User: A tyrosine sits in a short helical stretch of my target, a bacterial DUF2493 domain-containing protein. How does this 80-residue minibinder meet it?

Target: MKLIIAGGRHYHLTPSDYEQLLQITGIKTVICGGATGVDADAKQWAEQQGIPVKVFEADWQSYGKMAGPLRNRQMADYADALAVFPGGKGTDSMFEEARKRDLKIFDFRPNAQLHFDFNTEDDS

Starting binder: MSELERLKEQRKELKRNAKRVISLAKDMSKKEAYELIQSSLEAQAERYPAELVREYKAALVKFHREYFGDEDVEFPVELQ

Here is the predicted structure of the unmutated complex.
């Protein structure tokens, strides 16, 4: 299973978050963006677990403000599943790309049933 | 490095980027392709001389009209 781990650039995975990740079986590859926060923590965690990591960078020079959403589309096309942690609009966009493709979703955000309320901003 | 040589290199960069944008846009809805083209135009307008950006825009507009059939499409990017 190729697993995207996504979340905010200012959020750091907690011990509880890592415990939730350890319950996911059959991870062959961890996929993340090149940002700080969840991306960096996920990359470090996967390396400690001996899981190969594939990083997708946004190409701002080529695509401007669409670079982030386009990178998220590329990750969703590549992956089988998404583990999503708290974040902002970029994280919400990643979730939507995964949902559109019927990826398996592990939603680790607080109040997941109410998450589609976009009143909270954390631009990752 | 001469001004002519710099412009030739910049034109090559923009031609490569136009090909990448077109390749991606072919796998998108009309709305998504419009957003990508507009965003890329805005980014290149900040980085390249207006003459070269007009050439870049013309190529992308031609693609959008031919591929999506929208004769009235406009990409409002301010060029100097």
């Amino acid at each position: 299973m190729k697993l995207i781990i996504a979340g905010g650039r200012h959020y750091h995975l907690t011990p509880s978050d890592y415990e939730q990740l350890l319950q996911i079986t059959g991870i062959k590859t961890v996929i993340c963006g090149g940002a700080t926060g969840v991306d960096a923590d996920a990359k470090q965690w996967a390396e400690q677990q001996g899981i190969p990591v594939k990083v997708f960078e946004a190409d701002w020079q080529s695509y401007g403000k669409m670079a982030g959403p386009l990178r998220n589309r590329q990750m969703a096309d590549y992956a089988d599943a998404l583990a999503v942690f708290p974040g902002g609009k970029g994280t919400d966009s990643m979730f939507e790309e995964a949902r559109k493709r019927d990826l398996k979703i592990f939603d680790f955000r607080p109040n997941a049933q109410l998450h589609f309320d976009f009143n909270t901003e954390d631009d990752s | 490095m001469s001004e002519l040589e710099r412009l030739k290199e910049q034109r090559k960069e923009l031609k490569r980027n136009a090909k990448r944008v077109i390749s991606l846009a072919k796998d998108m809805s009309k709305k998504e392709a419009y957003e990508l083209i507009q965003s890329s135009l805005e980014a290149q307008a900040e980085r390249y001389p207006a003459e070269l950006v007009r050439e870049y825009k013309a190529a992308l507009v031609k693609f959008h009209r031919e591929y999506f059939g929208d004769e009235d499409v406009e990409f409002p990017v301010e060029l100097q």

Advisor: The binder's Val21 and Leu24, in helix 1, and Leu36, in helix 2, gather around that residue, the target's Tyr63. Helix 2 also hydrogen-bonds to the nearby target backbone. All structures and outcomes here are computed, so every statement about binding is a prediction, not a measurement.

User: The binder's Gln44, in helix 2, hydrogen-bonds to the backbone of the target's Gln61 and Ser62. What about asparagine in its place?

Advisor: That candidate ranks far lower, and no reliable binding arrangement emerges. Asparagine has the same amide on a shorter chain, so it probably cannot reach that backbone.

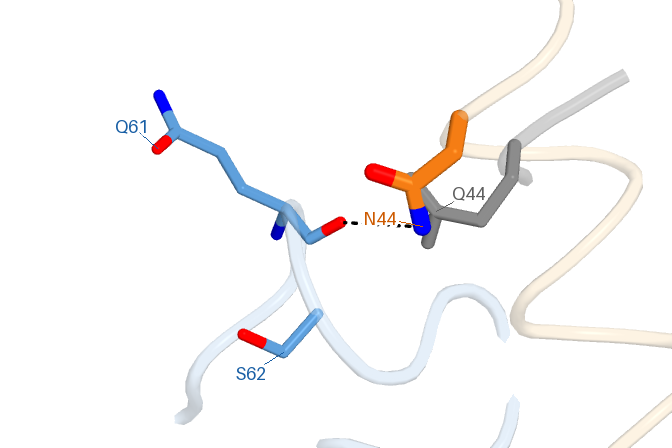
Asparagine (orange) in place of the binder's Gln44 (gray), with the target's Gln61 and Ser62 in blue. Each close-up shows one of several predicted models, with close polar atoms joined by dashes; the text counts only contacts that most of the models share.

User: And tryptophan in place of Glu32, a helix 2 residue that only grazes the target's Lys100?

Advisor: Predicted affinity rises, and this becomes the working design. Trp32 lies against the target's Met66, Pro69, Leu70 and Arg73, where its broad ring likely buries nonpolar surface that glutamate leaves open.

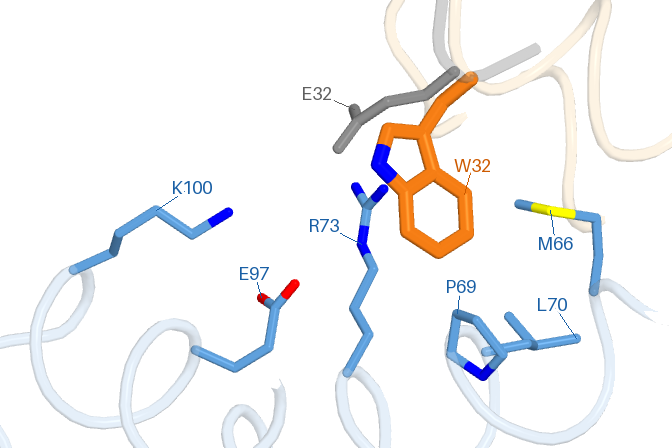
Tryptophan replacing Glu32, near the target's Met66, Pro69, Leu70 and Arg73.

User: Asp27, in helix 1, hydrogen-bonds through its backbone to the target's Arg73. What does glutamine do there?

Advisor: It underperforms the working design in silico. Gln27 merely brushes Arg73, and the hydrogen bond is gone. Aspartate's negative charge may help hold the arginine close.

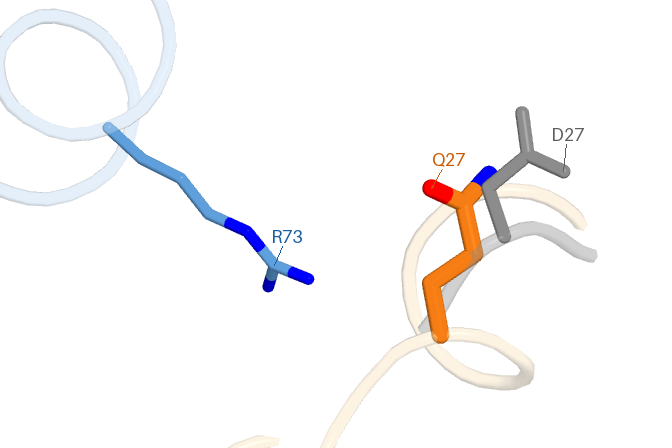
Glutamine replacing Asp27, beside the target's Arg73.

User: What about tyrosine in place of Trp32, which covers the target's Met66, Pro69, Leu70 and Arg73?

Advisor: The candidate ranks lower, so tryptophan stays. Tyr32 keeps Met66 and Arg73 but loses Pro69 and Leu70, suggesting that a single ring is too small for the patch.

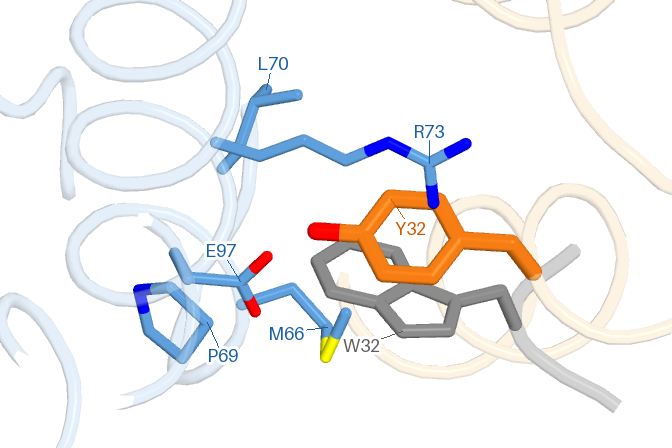
Tyrosine replacing Trp32, near the target's Met66, Pro69, Leu70 and Arg73.

User: Tyr56, in helix 3, makes slight contact with the target's Ser62. How does tryptophan compare?

Advisor: It ranks about level and is not kept. Trp56 has no lasting contact with the target, and the binder's Asn17 loses its packing and side-chain hydrogen bond with Ser62. Those contacts may contribute little.

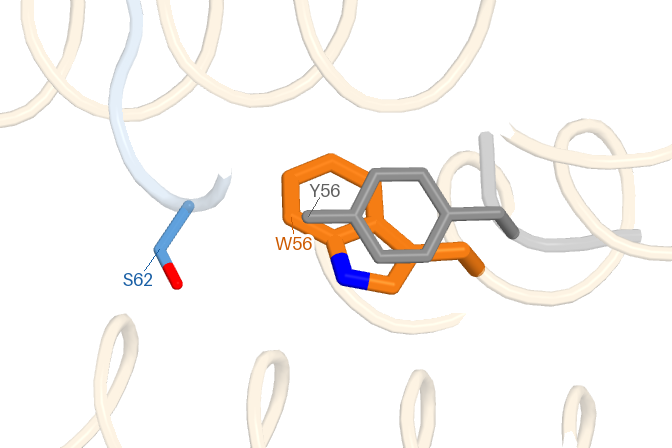
Tryptophan replacing Tyr56, near the target's Ser62.

User: Ser39, in helix 2, hydrogen-bonds to the backbone of the target's Tyr63, Lys65 and Met66, and rests against Met66. What if it becomes aspartate?

Advisor: Predicted affinity falls sharply, and the complex cannot be modelled with confidence. Serine's hydroxyl both donates and accepts hydrogen bonds. A carboxylate only accepts, and burying its charge here is probably costly.

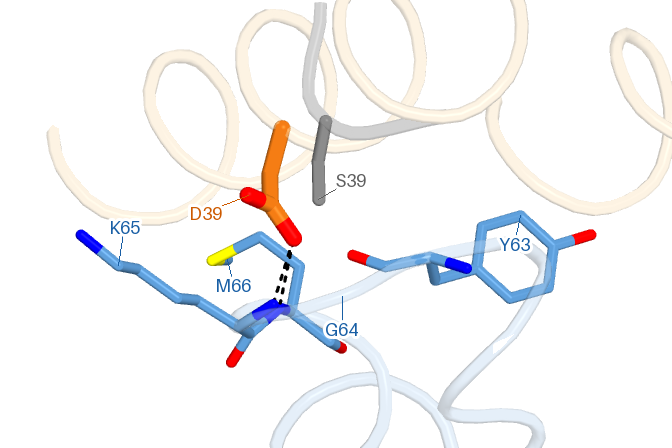
Aspartate replacing Ser39, beside the target's Tyr63 through Met66.

User: With Trp32 present, what about asparagine in place of Gln44, which still bonds to the target's Gln61 and Ser62 backbone?

Advisor: Again it ranks far lower, without a dependable bound structure. The tryptophan apparently cannot compensate for the shorter reach.

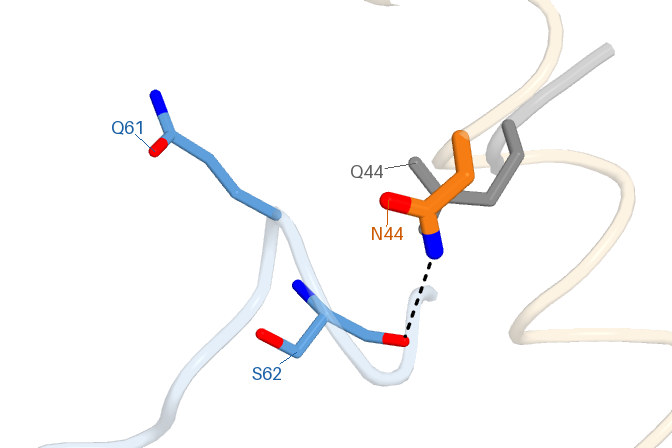
Asparagine replacing Gln44, beside the target's Gln61 and Ser62.

User: Asn17, in helix 1, sits against the target's Ser62 and hydrogen-bonds to its side chain and backbone. How does leucine fare?

Advisor: It outperforms the working design in silico and is carried forward alongside Trp32. Leu17 still nestles against Ser62, without the hydrogen bonds. The contacts alone don't explain the gain, though leucine's stronger preference for helices may contribute.

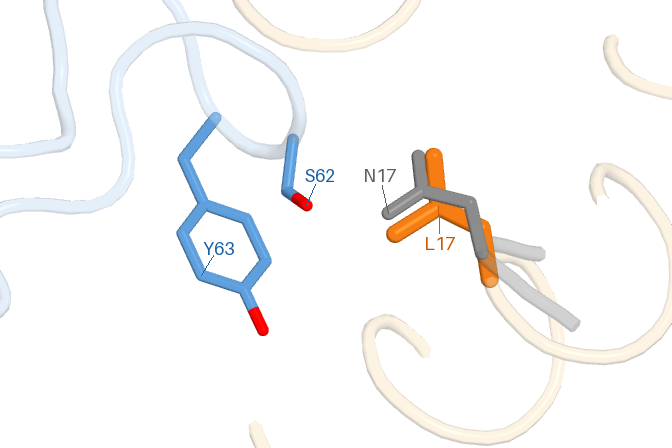
Leucine replacing Asn17, near the target's Ser62 and Tyr63.

User: And tyrosine in place of Ser39, with its bonds to the target's Tyr63, Lys65 and Met66 backbone?

Advisor: This candidate ranks lower. Tyr39 leans on Lys65 and Met66, and the binder's Leu36 now meets Met66, but position 39 loses its hydrogen bonds. The ring probably carries its hydroxyl too far out.

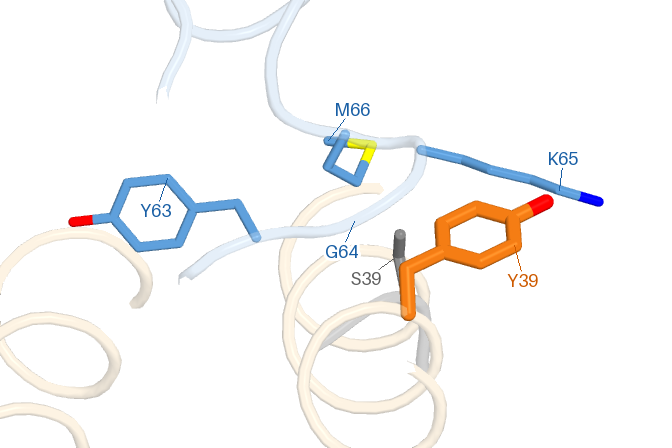
Tyrosine replacing Ser39, beside the target's Tyr63 through Met66.

User: Glu35, in helix 2, lies against the target's Met66. What happens with valine?

Advisor: Predicted affinity falls. Val35 still touches Met66, while the binder's Met28 gains the target's Leu70 and its Leu36 gains Met66. However, Trp32 leaves Pro69 and Arg73, and Ser39 loses its bond to Tyr63. Branching close to the backbone may shift how the helix sits.

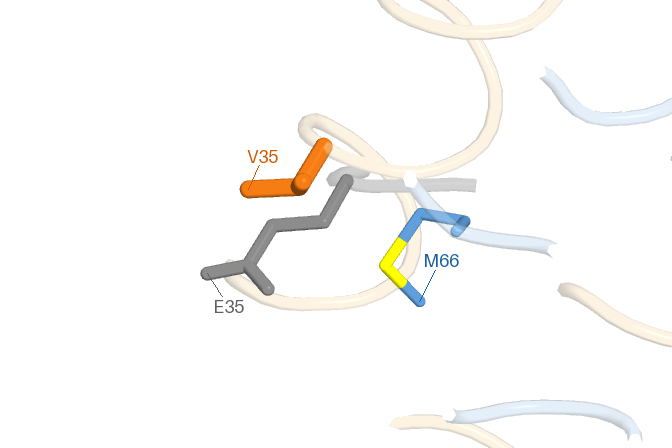
Valine replacing Glu35, beside the target's Met66.

User: What about glutamine in place of Ser39, against that same target backbone at Tyr63, Lys65 and Met66?

Advisor: In silico, it underperforms. Gln39 contacts Lys65 and Met66 but hydrogen-bonds only to the Lys65 backbone. Like the other replacements here, it seems too large to fit as serine does.

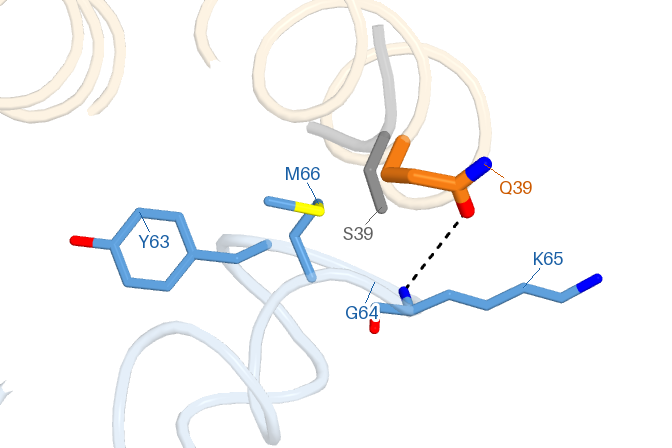
Glutamine replacing Ser39, beside the target's Tyr63 through Met66.

User: Glu42, in helix 2, forms a salt bridge with the target's Lys65 in the starting design but now only skims it. What does lysine do there?

Advisor: Predicted affinity is essentially unchanged, and glutamate stays. Lys42 makes no persistent target contact. Tolerance of a reversed charge suggests that the pairing matters little in the working design.

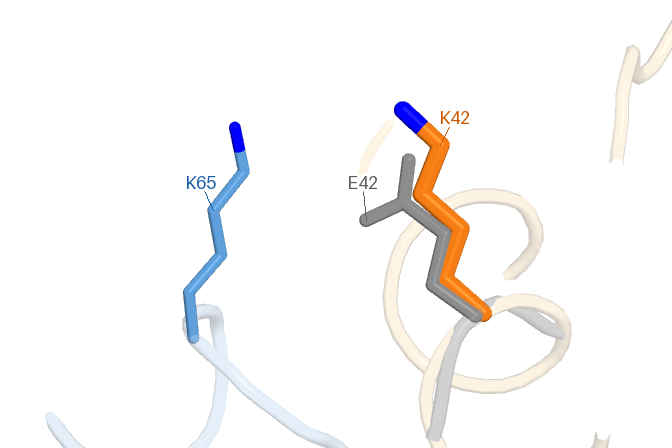
Lysine replacing Glu42, near the target's Lys65.

User: And lysine in place of Arg20, which hydrogen-bonds from helix 1 to the target's Ser62?

Advisor: The two rank about equally, so the working design stands. Lys20 loses that bond and only brushes the target's Tyr63, so the bond appears dispensable.

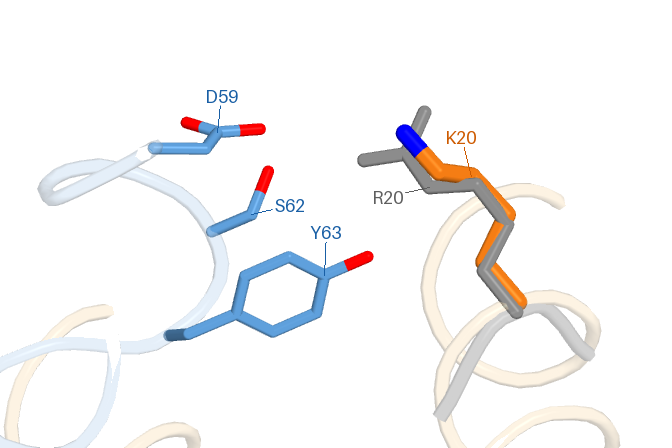
Lysine replacing Arg20, near the target's Asp59, Ser62 and Tyr63.

User: What if Trp32, lying across the target's Met66, Pro69, Leu70 and Arg73, returns to glutamate?

Advisor: The candidate ranks lower. Glu32 forms a salt bridge with Arg73, but that is probably a poor trade for covering the nonpolar patch.

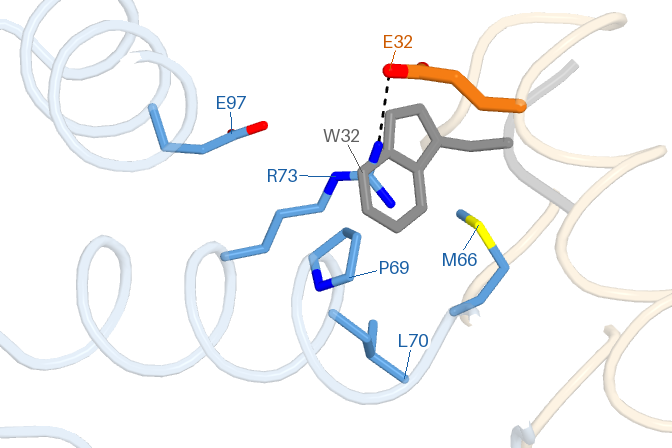
Glutamate replacing Trp32, near the target's Met66, Pro69, Leu70 and Arg73.

User: Val21, in helix 1, presses against the target's Tyr63. How about glutamate?

Advisor: Predicted affinity falls. Glu21 keeps the contact, the binder's Leu17 also reaches Tyr63, and its Arg20 gains a salt bridge with the target's Asp59. These contacts don't account for the drop, which may reflect a charge partly buried beside the ring.

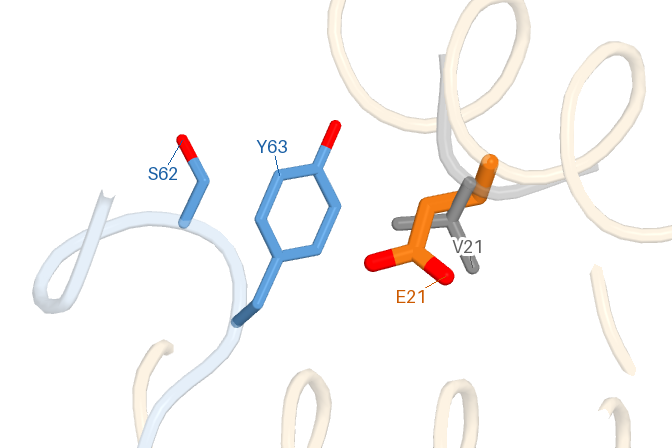
Glutamate replacing Val21, near the target's Ser62 and Tyr63.

User: And glutamine in place of Glu42, with its faint contact to the target's Lys65?

Advisor: It holds level in silico and is not adopted. Gln42 stays largely clear of the target, which again suggests that charge matters little here.

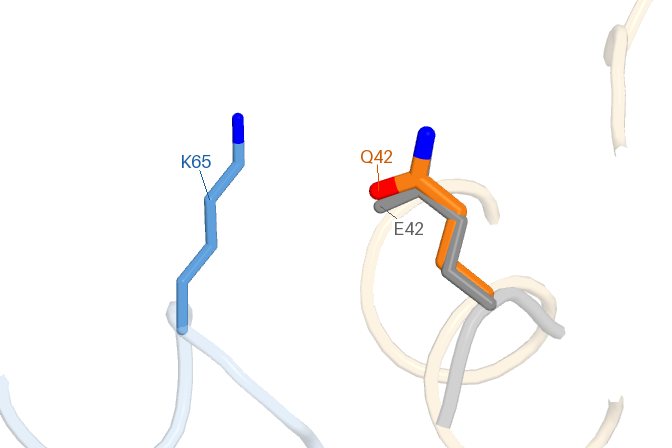
Glutamine replacing Glu42, near the target's Lys65.

User: Which design comes out best?

Advisor: The one with tryptophan in place of Glu32 and leucine in place of Asn17. It ranks far higher than the start, with a confidently predicted interface.

Final binder: MSELERLKEQRKELKRLAKRVISLAKDMSKKWAYELIQSSLEAQAERYPAELVREYKAALVKFHREYFGDEDVEFPVELQ

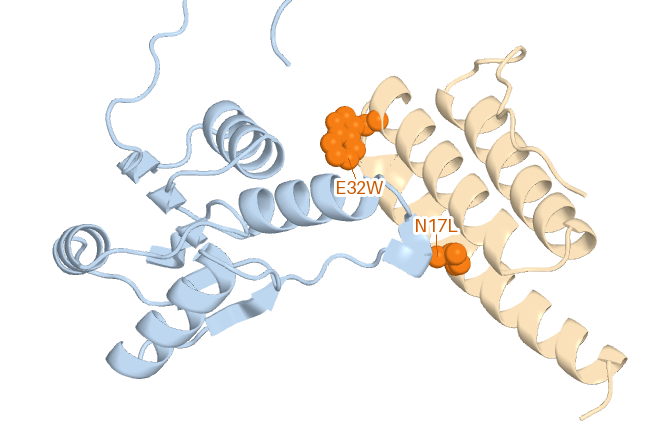
The final complex, with the target pale blue, the binder pale orange and the changed side chains as orange spheres.

User: So what does this target want from a binder?

Advisor: The predictions favor precise hydrogen bonds to its backbone from Gln61 to Met66, flanked by nonpolar packing. The binder's position 39 favors a small serine, and position 44 an amide with glutamine's reach. Its Ser40 and Arg47 also bond to that stretch, though neither is varied.

A broad tryptophan at binder position 32 suits the target's Met66, Pro69, Leu70 and Arg73. Leucine at 17 suits the target's Ser62, while the binder's Val21, Leu24 and Leu36 give Tyr63 nonpolar surroundings. Asp27 and Glu35 are favored over glutamine and valine respectively, whereas positions 20, 42 and 56 tolerate the replacements tried.

Above all, the predictions argue against aspartate at 39 or shortening the side chain at 44. They also disfavor bulk at 39, a smaller ring at 32, and negative charge at 21 or 32, even when a new salt bridge comes with it.